The target was an AtuA-like ferredoxin-fold domain-containing protein from bacteria.

Target sequence: MSDRVNVRLVDVAHARSGDKGDTANVGVIALRPEWYDLLARELTVERVAGHFRGMIDGPVERFELPNLNALNFLLHGALDGGGTLSLKTDAQGKVYSTALLRMVLHVPADEAERLGLPAAGAA

Starting nanobody, numbered sequentially along the chain: QLQLVESGGGLVQAGGSLRLSCTASGSYKGIGWFRQGPGKEREFVAYIHVDKGKTYYADSVKGRFTISRDNAKNTLYLQMNSLKSEDTAVYYCAASRGWNAFENPVWGKGTRVTVSS

In silico complex, binder last:
Amino acid sequence: MSDRVNVRLVDVAHARSGDKGDTANVGVIALRPEWYDLLARELTVERVAGHFRGMIDGPVERFELPNLNALNFLLHGALDGGGTLSLKTDAQGKVYSTALLRMVLHVPADEAERLGLPAAGAA
Amino acid sequence: QLQLVESGGGLVQAGGSLRLSCTASGSYKGIGWFRQGPGKEREFVAYIHVDKGKTYYADSVKGRFTISRDNAKNTLYLQMNSLKSEDTAVYYCAASRGWNAFENPVWGKGTRVTVSS
Repeated sequence: MSDRVNVRLVDVAHARSGDKGDTANVGVIALRPEWYDLLARELTVERVAGHFRGMIDGPVERFELPNLNALNFLLHGALDGGGTLSLKTDAQGKVYSTALLRMVLHVPADEAERLGLPAAGAA
Repeated sequence: QLQLVESGGGLVQAGGSLRLSCTASGSYKGIGWFRQGPGKEREFVAYIHVDKGKTYYADSVKGRFTISRDNAKNTLYLQMNSLKSEDTAVYYCAASRGWNAFENPVWGKGTRVTVSS
């Protein structure tokens, strides 16, 4: 087994988010088409739900958009809480895409080399 | 320990109705239904967050499916109306004692629903 390297999601994907009610919508697009399969493998609903522990109360849904090299997540129960509604709605929408991009993927070093991933260091 | 047993699956024609049941042997903070269609990943259908009193539905089933609980029987129900062929799946009951639906979930064995066209 090869060693693993850290790959920051922000270095391999772009993300945008918005909201509707208490659901946050986060779209993730691979920066290169050949990286999509890695994202689809790594960004499972379980891992995304774990990443947002304490920020969401409901289920996570994932939709695959392979023609766009993209994944779309619905984070239910994500916009519950205090603050002014207008400020909260805008800030919470941007927070979820920024927060998602902070994920670090732990990828086998040989795979990272084959795909040309921008590695952040050894895992 | 928390155990979940589903029942009520079967064969039904498109446009028909079916009611699934899930009996729990323990406590949880949330409970719901998930499904896995042929060749697809498991997906969220409906969920109740007990502590917050909130109910969640996937957009694909909203208006057609209704989730409910009978606390005396510790039983969760899914009433499925206006069924479509794309609703064909194994339906799983799942419960969580954590902060969200996927934190340490307990899963049932599943019950198969087939919607014929």

All structures and outcomes were computed rather than measured, with each substitution's effect inferred from the predicted interface.

The first step made Y56->L in the binder, and the modelled interaction got weaker. The tyrosine had rested against target residues G58, P59, H76 and G77, whereas the leucine variant could not be placed reliably. A broad aromatic ring probably covered this patch better than a branched side chain. The starting design remained the parent, the design on which the next step built.

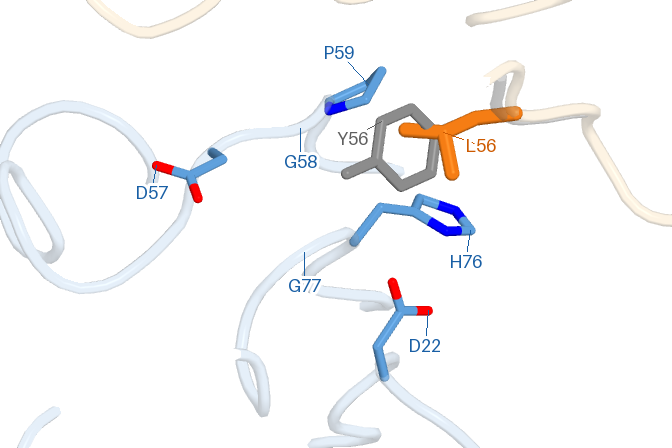
Y56->L laid onto the parent's pose, with the old side chain gray, the new one orange and target residues, including P59, H76 and G77, blue. In every panel, a dashed line is a polar contact in that particular model; the text goes by what most predictions agree on, which may be fewer bonds.

With A101->I, the nanobody was predicted to bind better. Both side chains touched target P59, and the larger isoleucine may have offered the proline ring more nonpolar surface. The gain came even though binder N100 lost its hydrogen bond to the backbone of target A49. I101 was carried forward.

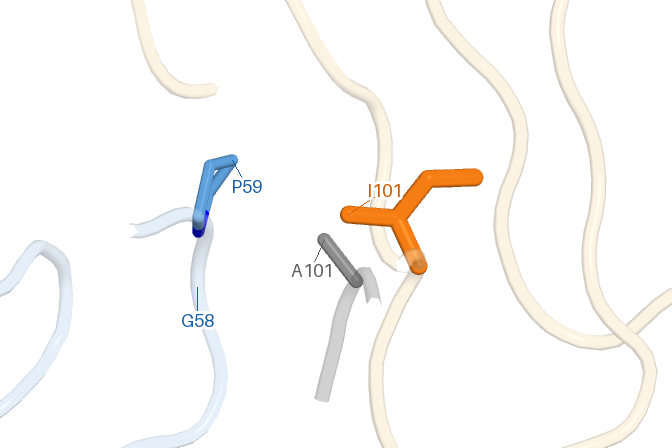
A101->I beside target G58 and P59.

Pairing W99->Y with F102->Y left predicted binding about the same. The tryptophan had lain against target A49, R53 and I56, while its replacement only grazed target D57. Binder Y102 kept phenylalanine's contacts with target V45, A49 and P59, reached E46 and hydrogen-bonded to the V60 backbone. Gains and losses may have cancelled, and the parent stayed.

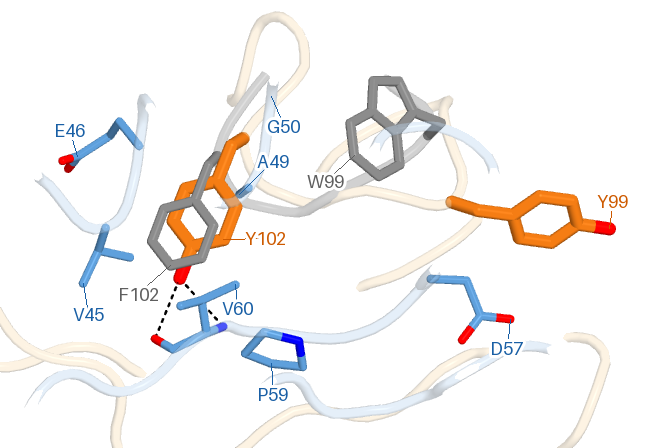
W99->Y and F102->Y with target V45, A49, D57, P59 and V60.

K52->R together with W99->Y was expected to hurt. Arginine preserved lysine's salt bridge to target D57 and also leaned against that residue. Binder Y99 touched target R53 but gave up A49 and I56. The smaller ring may have been costly, though neither substitution was tested alone. Both were dropped.

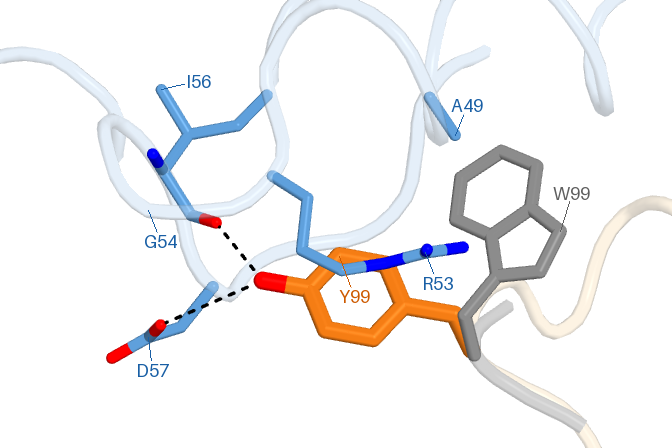
W99->Y near target A49, R53 and I56, with the parent laid onto the variant's pose.

The next step combined W99->P and F102->Y, and the modelled interaction got stronger. Binder Y102 again hydrogen-bonded to the backbone of target V60, while proline traded tryptophan's contacts for a glancing one with target D57. This variant differed from the earlier double tyrosine only at position 99, so proline was the better partner for Y102, perhaps because it stiffened the loop. Both substitutions entered the parent.

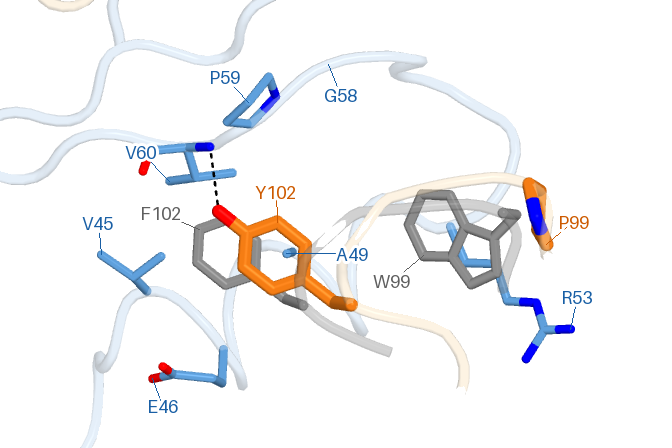
W99->P and F102->Y with target V45, A49, R53, P59 and V60.

After K52->Y and Y102->V, the nanobody was predicted to bind far worse, and its position on the target became uncertain. Tyrosine could not replace lysine's salt bridge to target D57, and valine had no polar side-chain group to offer the backbone of target V60. Either loss could have mattered, and the pair was discarded.

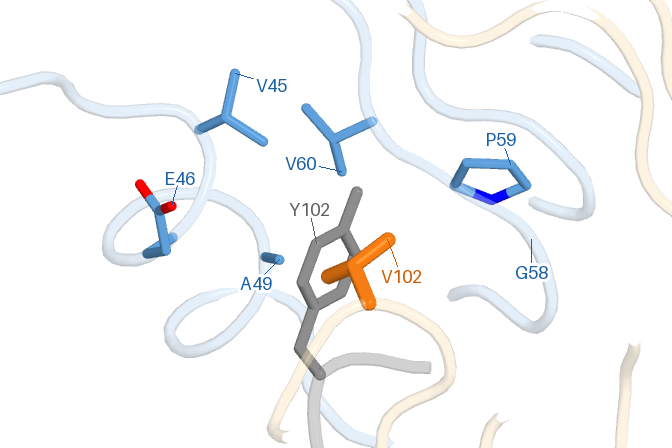
Y102->V among target V45, A49, P59 and V60.

Y56->K with Y102->K made the modelled interaction much weaker. In the parent, Y56 had covered target G58, P59, H76 and G77, and Y102 had met target V45, A49, P59 and V60. No dependable pose emerged with the lysines, whose flexible, charged chains may have been costly to shield from water. Neither was kept.

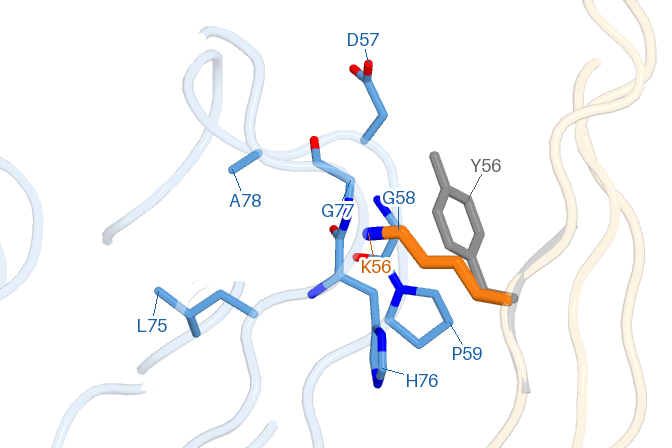
Y56->K laid onto the parent's pose, near target G58, P59, H76 and G77.

The combination of G30->N and H49->K was expected to hurt. Binder position 30 made no lasting contact before or after, and K49 touched target D57 as histidine had. Binder K52, however, no longer nestled against that aspartate. The two lysines may have competed for it, although an effect of replacing the flexible glycine could not be excluded. The parent was retained.

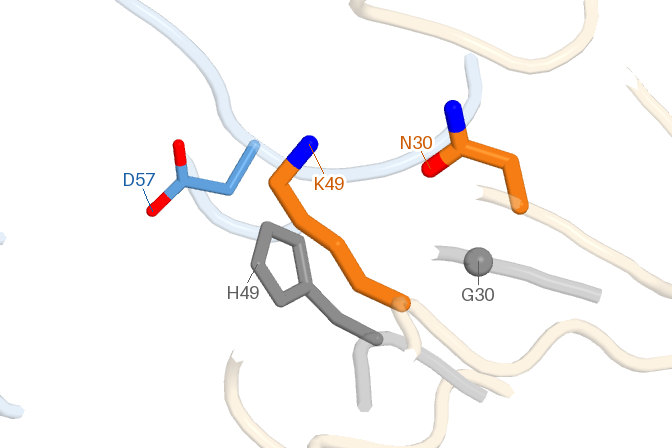
G30->N and H49->K with target D57.

On its own, H49->P made little difference to predicted binding. Proline only skimmed target D57, where histidine had rested, and binder K52 lost its contact and salt bridge with the same residue. This suggested that these links to the aspartate contributed little. The substitution was not adopted.

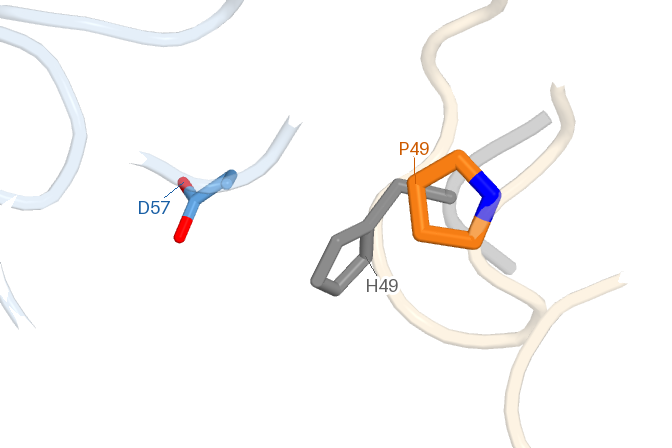
H49->P beside target D57.

When G30->H was paired with Y102->N, the modelled interaction got much stronger. Histidine just brushed target D57, where glycine had made no stable contact. Asparagine let go of target V45 and P59 but sat against A49 and V60, keeping the hydrogen bond to the V60 backbone. Elsewhere, binder Y47 reached target G58, and binder Y56 gained contact with target D22 and a hydrogen bond to the G77 backbone, while some other contacts lapsed. A shorter side chain at 102 may have let the nanobody settle differently, but the credit could not be divided. Both substitutions were carried forward.

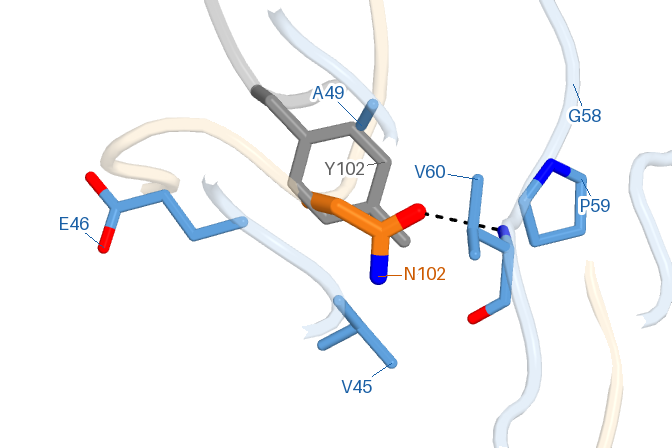
Y102->N among target V45, A49, P59 and V60.

P99->L alone was expected to hurt badly. Leucine touched target R53, as proline did in this parent, but binder Y56, N102 and E103 lost close contact with target P59, V60 and A49, respectively. These scattered losses suggested that proline's value lay in shaping the loop through its constrained backbone. P99 stayed.

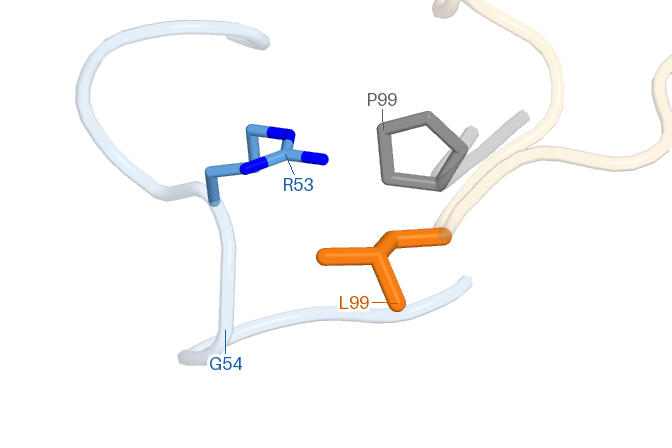
P99->L next to target R53 and G54.

The variant carrying Y47->M and N102->E was predicted to bind worse. Methionine still met target G58 and P59 but lacked tyrosine's hydrogen bond to the D57 backbone. Binder E102 retained a hydrogen bond to target V60 while bringing a charge near the nonpolar V45, A49 and P59. Binder Y56 also lost its hydrogen bonds to target D22 and G77. Any of these could have contributed, and the parent stood.

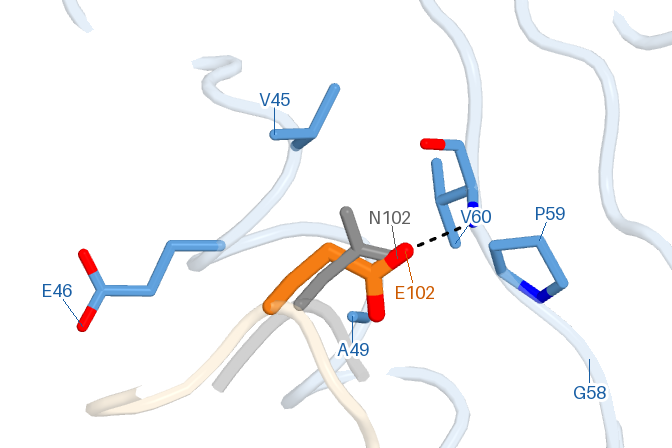
N102->E among target V45, A49, P59 and V60.

H30->Y and P99->W together weakened the modelled interaction greatly. Binder position 30 remained at the fringe of target D57. Tryptophan added target A49 and G50 to proline's contact with R53, yet binder Y56 lost target P59 and its hydrogen bonds to D22 and G77. As with leucine, replacing the proline may have disturbed the wider fit. The pair was set aside.

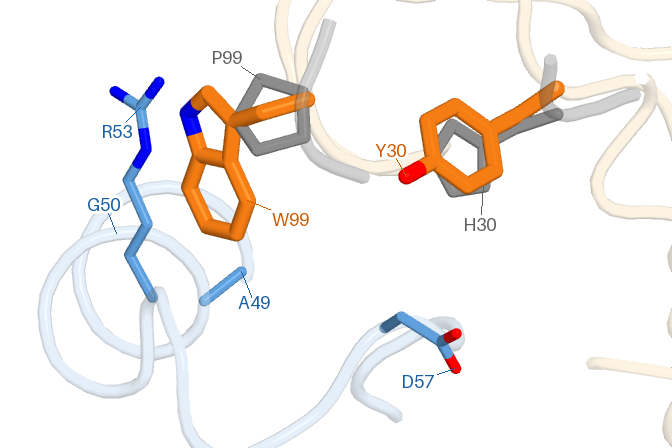
H30->Y and P99->W with target A49, G50, R53 and D57.

Another step joined N102->M to E103->N, and predicted binding worsened. Methionine spread across target V45, A49, P59 and V60 without asparagine's hydrogen bond. Binder N103 bonded to the backbone of target E46, giving up glutamate's contacts with A49 and G50 and its salt bridge to R53. The new contacts apparently did not repay those lost, and neither substitution was kept.

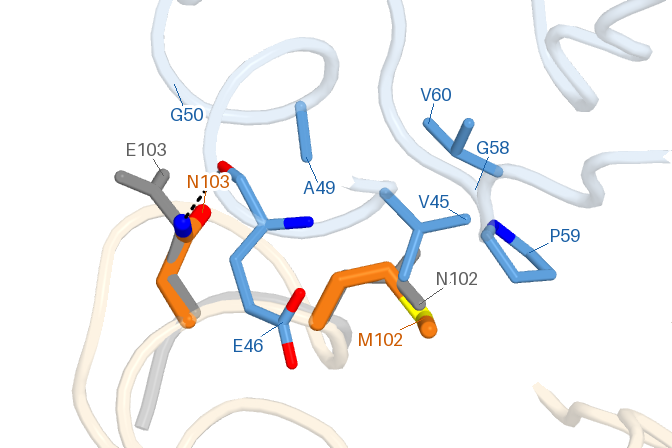
N102->M and E103->N with target V45, E46, A49, G50 and V60.

With Y47->N and I101->L, the modelled interaction got weaker. Asparagine reached only target P59, losing tyrosine's contact with G58 and bond to the D57 backbone. Leucine did not hold on to target P59 as isoleucine had, and binder Y56 again lost its bonds to target D22 and G77. Both reach and branching may have mattered. The parent was unchanged.

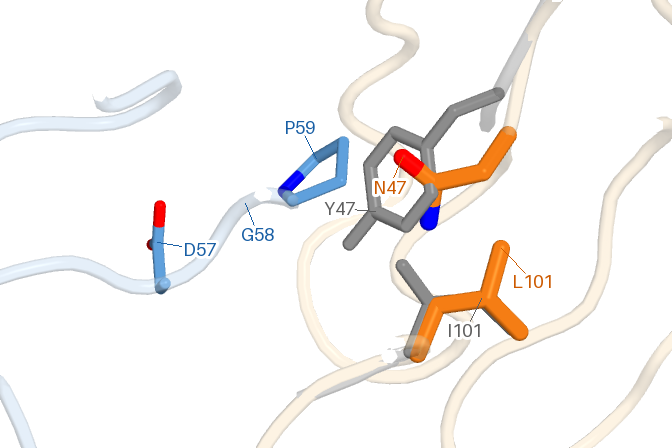
Y47->N and I101->L around target D57, G58 and P59.

The single substitution N102->K gave a nanobody predicted to bind far worse. Asparagine had fitted against target A49 and bonded to the V60 backbone, whereas lysine yielded no trustworthy arrangement. A long, positively charged side chain probably suited this site poorly, so N102 stayed.

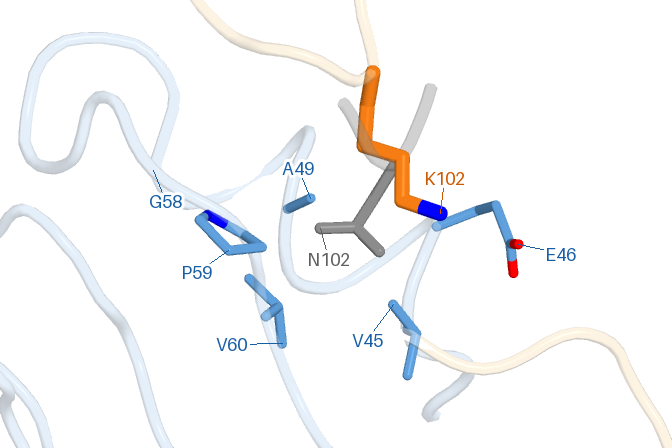
N102->K among target V45, A49, P59 and V60.

Combining H30->N with Y56->L was expected to hurt severely. Binder position 30 lost its faint contact with target D57. Leucine still touched target H76 and G77, but lost P59, D22 and the hydrogen bonds to D22 and G77. Since Y56->L had also weakened predicted binding alone, it probably contributed here. The pair was rejected.

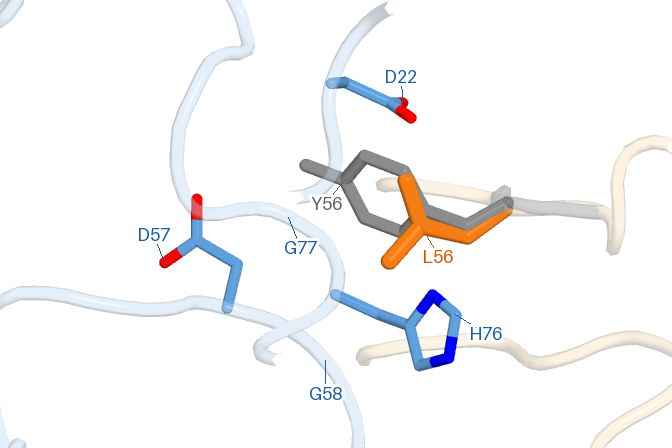
Y56->L near target D22, H76 and G77, with the parent laid onto the variant's pose.

The best design overall carried G30->H, W99->P, A101->I and F102->N. It had a confidently modelled interface and was predicted to bind far better than the start.

Final sequence: QLQLVESGGGLVQAGGSLRLSCTASGSYKHIGWFRQGPGKEREFVAYIHVDKGKTYYADSVKGRFTISRDNAKNTLYLQMNSLKSEDTAVYYCAASRGPNINENPVWGKGTRVTVSS

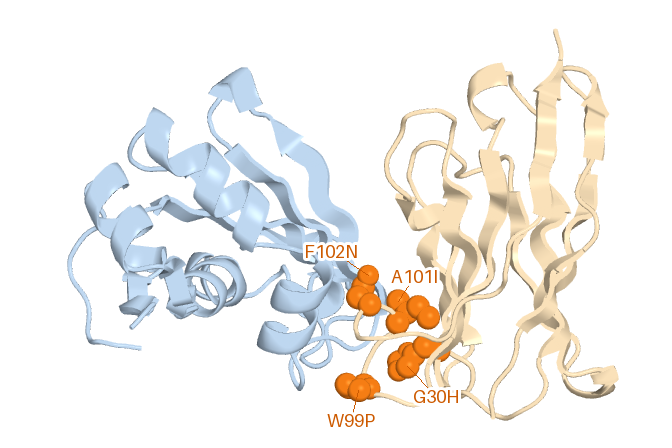
The whole final complex, with the target pale blue, the binder pale orange and side chains that differ from the start as orange spheres.

The predictions favored a binder that surrounded target P59 with aromatic and nonpolar side chains, here F44, Y47, Y56 and I101, and hydrogen-bonded to the nearby target backbone. Binder Y47 bonded to target D57 and binder Y56 to target G77 as well as D22, so tyrosine served both purposes. In the binder's loop, they favored a rigid proline at 99, isoleucine at 101 and, in combination with H30, a compact, neutral asparagine at 102 bonded to target V60. Binder E103, K54 and K52 formed salt bridges with target R53, D22 and D57, respectively, although the K52 bridge appeared dispensable in an earlier parent.

The predictions most clearly disfavored leucine at binder positions 56 and 99 and lysine at 102. Paired substitutions also cautioned against replacing Y47 or E103, restoring tryptophan at 99, or placing valine, glutamate or methionine at 102.